Biochemist: The target is 6-carboxy-5,6,7,8-tetrahydropterin synthase from Fastidiosibacteraceae.

Target sequence: MIYRVEKYLDGFSTCFRQWNAEHSHCRFLHGYAISFRLHFAAKSLDQHNWVWDFGWLKDKNHTIDGMTAKEWFHYMFDHTVVLSQKDPALETFKALEQQGLLQLRTLPYFSCEGIAEFVLNTLNPLVQQHSDNRVTLFRVDVMENNKNLGAVEVDYAH

Starting nanobody, numbered sequentially along the chain: QVQLQESGGGLVQAGGSLRLSCAASGSIRNLLITDWDRQAPGKQRELVATITNSGNTNYADSVKGRFTISRDNAKNTVYLQMNSLKPEDTAVYYCNALVRLSSDELTEYWGQGTQVTVSS

Modelled complex:
């Protein structure tokens, strides 16, 4: 028997650009409300007949860089500027951060797939460890919400 | 048509070693959680060891320090190295895996089992 649950997280306001999109408006900084869907699976339930206790997101005993998982999501994706580590303008953005004008975060590469992969690779080992390898986080969906017009939306299909 | 095939079982003297293999064949995306279970005659099946796709491992208390689970991602194969074998390790050993076939398709597979017999 396979048991599955999903957790939806929203409320993240982030700003970013796709620096290598030379012929697209996506090369400029633009903002989205980003949301996540986390997919968990297990072959058995825990002692409370749950797949996973989502209180784990706020658990101070299981941290990422000293933060709960919920705090880590907000640290990375809420009121932040998220850029590729390969962005040629990184030093300019670091200077703006030193001036207190933005909160810079970097990823190996930028895309919805890149964000999803980064979240998955960060969280799954902890989910597995903290469940004694009973539970796996096997999929992360990232949605960039368009508020009304596609002019600020980069094209996302998952 | 995914299959799990166990191999490496046999007869060994107490104190000896064996290495079990569980090879996944067919079109799969990855193995998420792989268990080795065992069942001795007249006993309940028990979990022996687990390995996950992130490399995390777990062991039953009865085998800690003697057994090591590992994986070879390129071959979709999971191994159980069994050292310092005891007669109470005698059982049929089963491979069980939670397998991801596609983005949203999960399936559980069982192998047919391989006999391990430890003589005193």
């Amino acid at each position: 028997m396979i048991y599955r649950v999903e957790k939806y997280l929203d409320g993240f306001s982030t700003c970013f650009r796709q620096w290598n999109a030379e012929h697209s408006h996506c090369r400029f900084l633009h903002g989205y409300a980003i949301s996540f869907r986390l997919h968990f699976a297990a072959k058995s339930l825990d002692q409370h007949n749950w797949v996973w206790d989502f209180g784990w997101l706020k658990d101070k005993n299981h941290t990422i860089d000293g933060m709960t998982a919920k705090e880590w999501f907000h640290y990375m994706f809420d009121h932040t500027v998220v850029l590729s580590q390969k962005d040629p303008a990184l030093e300019t953005f670091k200077a703006l951060e030193q001036q207190g004008l933005l909160q810079l975060r970097t990823l190996p590469y930028f895309s919805c797939e890149g964000i999803a992969e980064f979240v998955l690779n960060t969280l799954n080992p902890l989910v597995q460890q903290h469940s004694d390898n009973r539970v796996t986080l096997f999929r992360v969906d990232v949605m960039e919400n368009n508020k009304n017009l596609g002019a600020v939306e980069v094209d996302y299909a998952h | 048509q995914v299959q799990l095939q166990e191999s490496g079982g046999g007869l060994v003297q107490a104190g000896g070693s064996l290495r079990l293999s569980c090879a996944a064949s067919g079109s799969i995306r990855n193995l998420l959680i792989t268990d080795w279970d065992r069942q001795a005659p007249g006993k309940q099946r028990e979990l022996v060891a687990t390995i996950t796709n992130s490399g995390n491992t777990n062991y039953a208390d009865s085998v800690k320090g003697r057994f090591t689970i590992s994986r070879d991602n390129a071959k979709n194969t999971v191994y159980l190295q069994m050292n310092s074998l005891k007669p109470e390790d005698t059982a049929v050993y089963y491979c069980n895996a939670l397998v991801r076939l596609s983005s949203d398709e999960l399936t559980e597979y069982w192998g047919q089992g391989t006999q391990v017999t430890v003589s005193s």

Structural biologist: Every complex here is a computed model, so the binding outcomes are predicted rather than measured.

Biochemist: The first trial changes binder serine 54 to threonine, asparagine 58 to lysine and aspartate 104 to asparagine. What happens?

Structural biologist: Ser54 rests on target Pro125 and hydrogen-bonds to Gln128, Asn58 grazes target Asp132 and Asn133, and Asp104 forms salt bridges with target Arg4 and Arg139. Predicted affinity increases, making this the parent for further swaps. Thr54 keeps serine's contacts, Asn104 loses the bridges, Lys58 pairs with target Asp132, and binder Ile33 and Thr50 engage target Asn133. The new charge pair may help, but no swap is isolated.

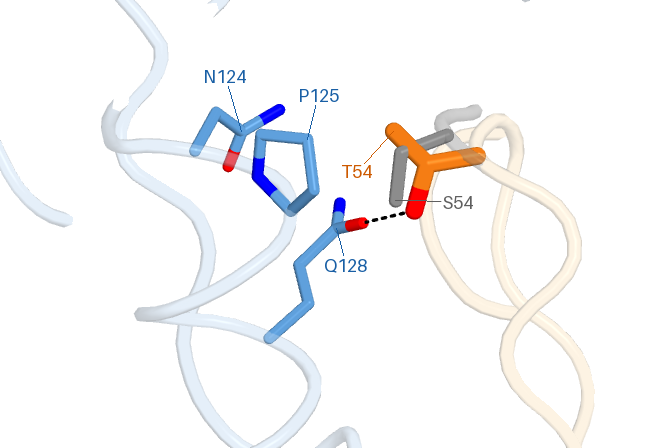
Serine 54 to threonine near target Pro125 and Gln128, with the old side chain gray, the new one orange and target residues blue. Throughout, dashed lines are the polar contacts of just the one model drawn; a bond that most other predictions lack is treated as absent in the text.

Biochemist: What about threonine 54 to serine, asparagine 56 to serine and lysine 58 to asparagine?

Structural biologist: Thr54 and Lys58 sit as just described, while Asn56 touches target Gln129 and hydrogen-bonds to Asn133 and the Pro125 backbone. The combination is expected to hurt, so the parent stays. Ser54 retains its contacts, Ser56 concentrates on target Asn133, and Asn58 loses the salt bridge, a plausible cost.

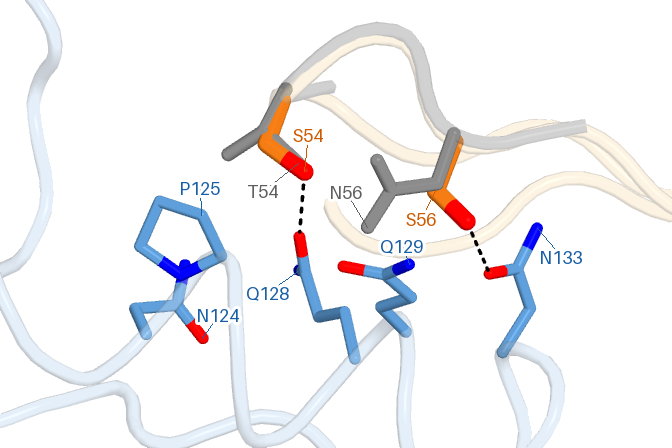
Asparagine 56 to serine and threonine 54 to serine, with target Pro125, Gln128, Gln129 and Asn133.

Biochemist: And asparagine 56 to serine alone?

Structural biologist: Again, this CDR2 asparagine spans target Pro125, Gln129 and Asn133. Predicted affinity rises, and Ser56 is kept. It hydrogen-bonds to target Asn133 through both backbone and side chain, suggesting that a short hydroxyl suits that loop. The previous loss therefore points to the reversion at 54, 58 or both.

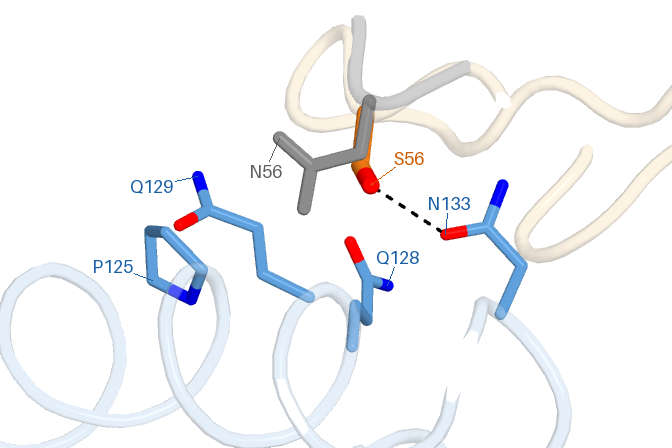
Asparagine 56 to serine beside target Pro125, Gln129 and Asn133.

Biochemist: What does serine 103 to arginine do?

Structural biologist: Ser103, in CDR3, has no lasting target contact. Predicted affinity stays about level, and the swap is dropped. Arg103 only brushes target Asp155, and a new hydrogen bond from binder Asn104 to target Arg139 brings no evident gain.

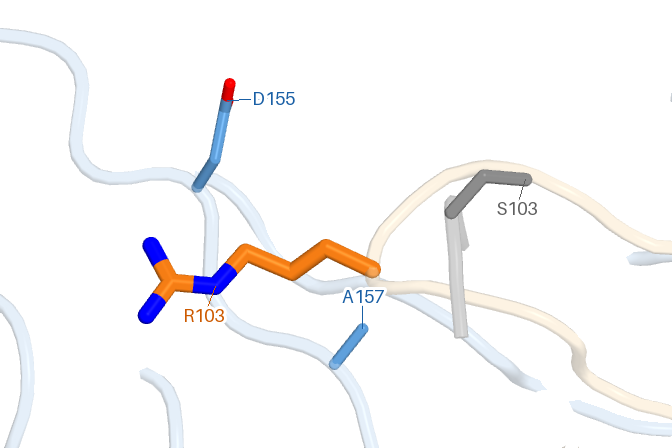
Serine 103 to arginine near target Asp155 and Ala157, with the old binder overlaid on the new pose.

Biochemist: And threonine 107 to glycine, in the same loop?

Structural biologist: Thr107 just grazes target Ile2. This swap is predicted to strengthen binding and joins the parent. Gly107 is equally peripheral, but binder Asn104 gains hydrogen bonds to target Arg4 and Arg139. Glycine's flexibility may let CDR3 settle more comfortably, since its own contacts explain nothing.

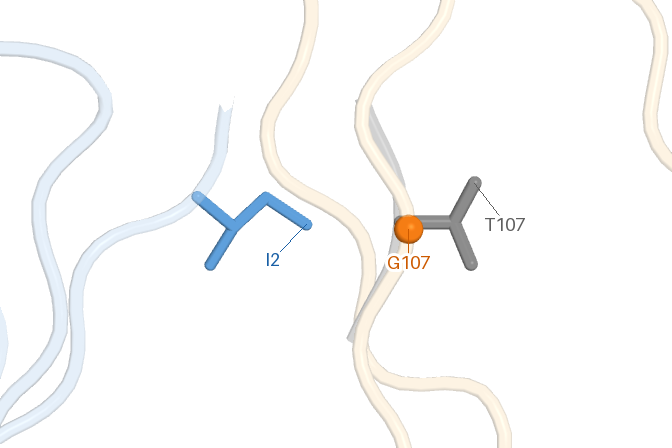
Threonine 107 to glycine beside target Ile2.

Biochemist: How about serine 56 to threonine, asparagine 104 to aspartate and leucine 106 to tyrosine?

Structural biologist: Ser56 bonds to target Asn133, Asn104 bonds to those target arginines, and Leu106 lies against target Ile2, Arg4 and Phe138. Predicted affinity falls sharply, and the swaps are discarded. No reliable binding pose emerges. Tyrosine might crowd leucine's site, but the blame cannot be assigned.

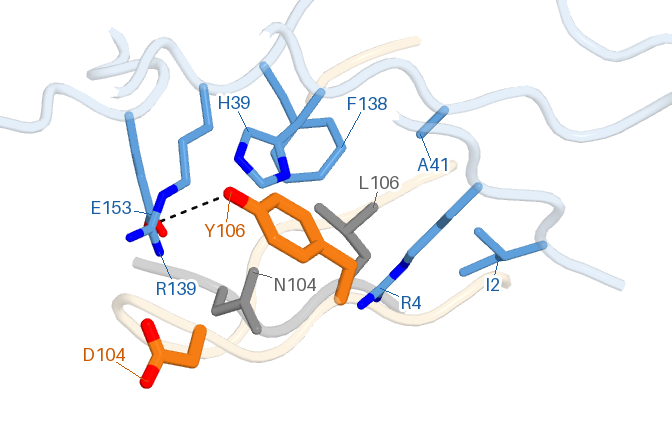
Leucine 106 to tyrosine and asparagine 104 to aspartate, with target Ile2, Arg4, Phe138 and Arg139.

Biochemist: What comes of isoleucine 28 to valine?

Structural biologist: Ile28, in CDR1, makes no consistent target contact. Expected binding is essentially unchanged, so the parent stands. Val28 also stays clear. Binder Asn104 loses its hydrogen bonds to the target arginines, suggesting that they contribute little.

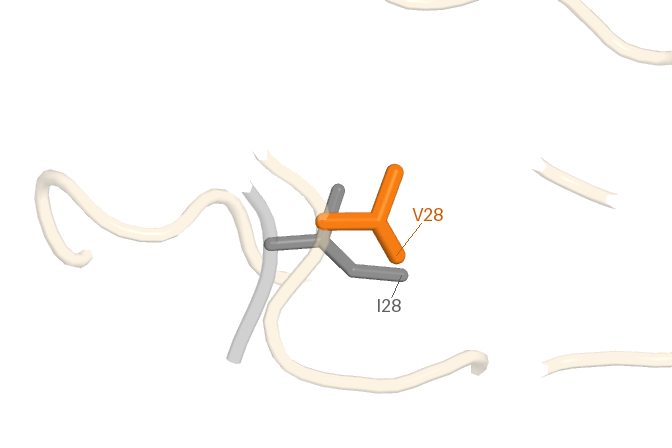
Isoleucine 28 to valine, with no target residue near enough to draw.

Biochemist: And arginine 100 to valine?

Structural biologist: Arg100, in CDR3, leans on target Phe138, hydrogen-bonds to its backbone and forms a salt bridge with target Asp155. Predicted affinity hardly moves, and the parent keeps arginine. Val100 scarcely reaches target Val154, and binder Arg29 also loses its bridge to Asp155. New packing may compensate: binder Leu32 meets target Val154, and binder Ile33 meets target Arg134 and Val135.

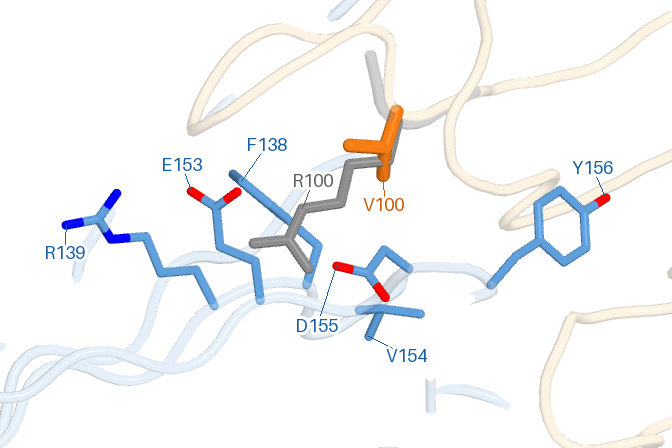
Arginine 100 to valine near target Phe138, Val154 and Asp155.

Biochemist: What about leucine 32 to phenylalanine, asparagine 53 to serine and asparagine 104 to tyrosine?

Structural biologist: Leu32 rests on target Thr136, Asn53 hydrogen-bonds to target Gln128, and Asn104 engages target Arg4 and Arg139. The variant is expected to be a much weaker binder and is set aside. It docks differently, with Phe32 on target Pro108 and Phe118, Ser53 near target Glu117, and Tyr104 on target Asp65, Met67 and Tyr75. The aromatic rings may not fit the original site, though the swaps' effects are inseparable.

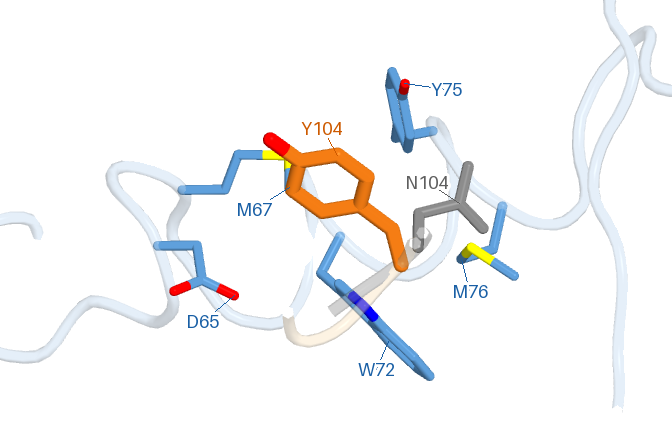
Asparagine 104 to tyrosine near target Asp65, Met67 and Tyr75, with the old binder overlaid on the new pose.

Biochemist: How does isoleucine 33 to glutamine fare?

Structural biologist: Ile33, in CDR1, nestles against target Asn133 and Thr136. Predicted affinity decreases greatly, so isoleucine stays. Gln33 trades that packing for a hydrogen bond to the Asn133 backbone. Binder Leu32 gains contact with target Phe138, but binder Thr50 stops packing against target Asn133, and the bridges to target Asp155 disappear. A flexible amide, costly to strip of water, probably substitutes poorly for a branched hydrophobic side chain.

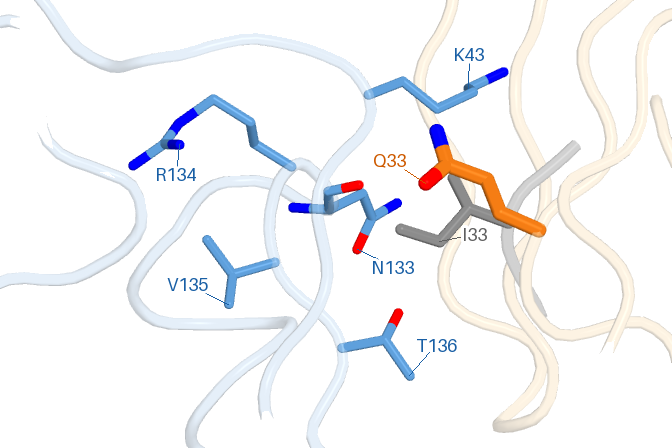
Isoleucine 33 to glutamine beside target Asn133, Arg134, Val135 and Thr136.

Biochemist: And arginine 29 to serine?

Structural biologist: Arg29, also in CDR1, makes a salt bridge with target Asp155. The swap is predicted to be roughly neutral and is not retained. Ser29 hardly reaches that aspartate, so the bridge seems dispensable.

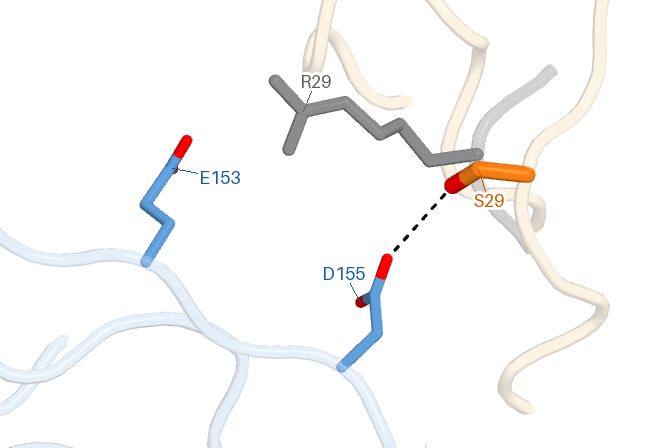
Arginine 29 to serine near target Glu153 and Asp155.

Biochemist: What happens with serine 102 to asparagine?

Structural biologist: Ser102, in CDR3, has no stable partner on the target. Predicted affinity holds steady, leaving the parent in place. Asn102 finds no partner either, and the contacts that shift elsewhere have no apparent net effect.

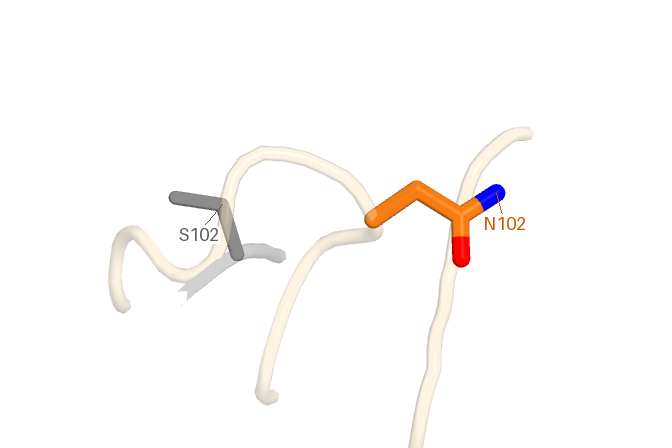
Serine 102 to asparagine, with the old binder overlaid on the new pose and no target residue close enough to draw.

Biochemist: And isoleucine 51 to proline?

Structural biologist: Ile51, in CDR2, only skims target Asn133. The swap is predicted to weaken binding severely and is rejected. No dependable pose remains. Proline restricts the backbone and removes its amide hydrogen, so it probably distorts the strand that presents binder Thr50 and Thr52.

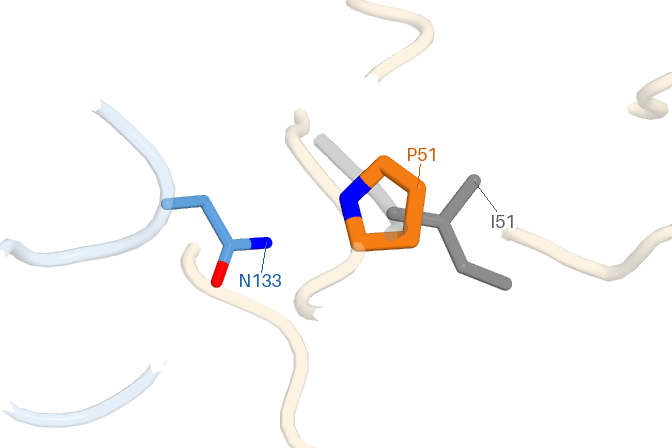
Isoleucine 51 to proline near target Asn133, with the variant overlaid on the parent's pose.

Biochemist: What about serine 103 to aspartate?

Structural biologist: In this parent, Ser103 lightly brushes target Phe138 and Arg139. Expected affinity is about the same, so serine remains. Asp103 is just as marginal and forms no salt bridge. With neither charge mattering, this position likely lies too far out.

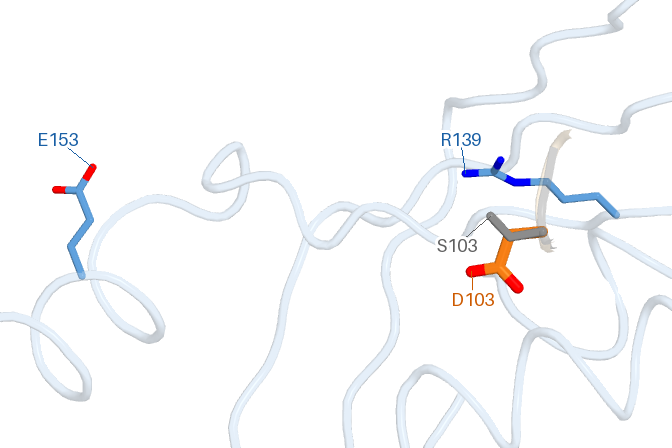
Serine 103 to aspartate near target Arg139 and Glu153.

Biochemist: And asparagine 53 to tryptophan?

Structural biologist: Asn53, in CDR2, hydrogen-bonds to target Gln128. The swap is expected to hurt badly and is dropped. Trp53 reaches target Leu120 and hydrogen-bonds to Thr136, but gives up Gln128. Binder Ile33 and Thr50 lose contacts with target Asn133, and binder Thr54 lifts off target Pro125. The large ring probably wedges its neighbors away.

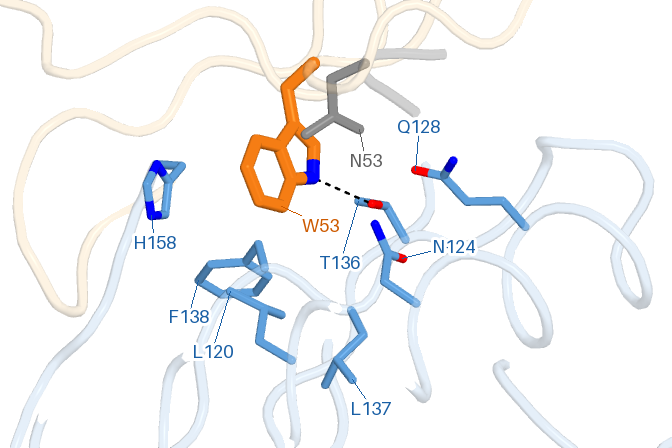
Asparagine 53 to tryptophan among target Leu120, Gln128 and Thr136.

Biochemist: Which design comes out best?

Structural biologist: The parent carrying Thr54, Ser56, Lys58, Asn104 and Gly107. It is expected to be a far stronger binder than the start, and its interface is modeled with confidence.

Final sequence: QVQLQESGGGLVQAGGSLRLSCAASGSIRNLLITDWDRQAPGKQRELVATITNTGSTKYADSVKGRFTISRDNAKNTVYLQMNSLKPEDTAVYYCNALVRLSSNELGEYWGQGTQVTVSS

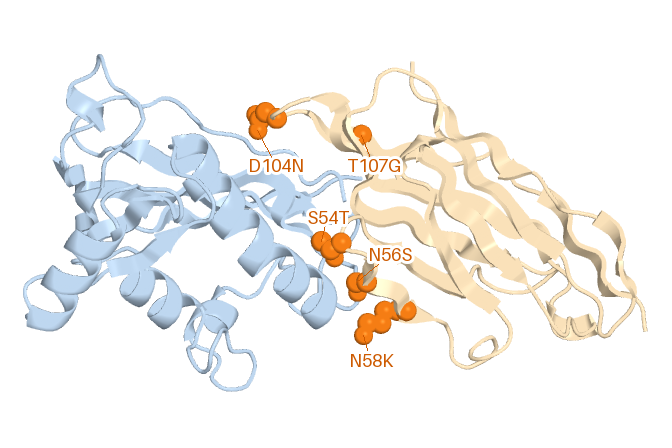
The final complex, with the target pale blue, the binder pale orange and side chains that differ from the start as orange spheres.

Biochemist: So what does this target want from a binder?

Structural biologist: The predictions favor compact polar side chains at binder positions 50, 52, 53, 54 and 56, hydrogen-bonding to target Gln128 and Asn133, with hydrophobic Ile33 alongside. Lys58 complements target Asp132, though its benefit is never isolated.

The modeled interface also sets binder Leu98 and Leu106 against target Ile2, and binder Asp35, Asn96 and Glu108 around target Lys43, but none is tested alone. Glycine is favored at binder position 107, while 28, 29, 100, 102 and 103 tolerate the swaps tried. The predictions argue against glutamine at 33, proline at 51 and a bulky ring at 53, and less directly against aromatics at 32, 104 and 106, which appear only in combinations.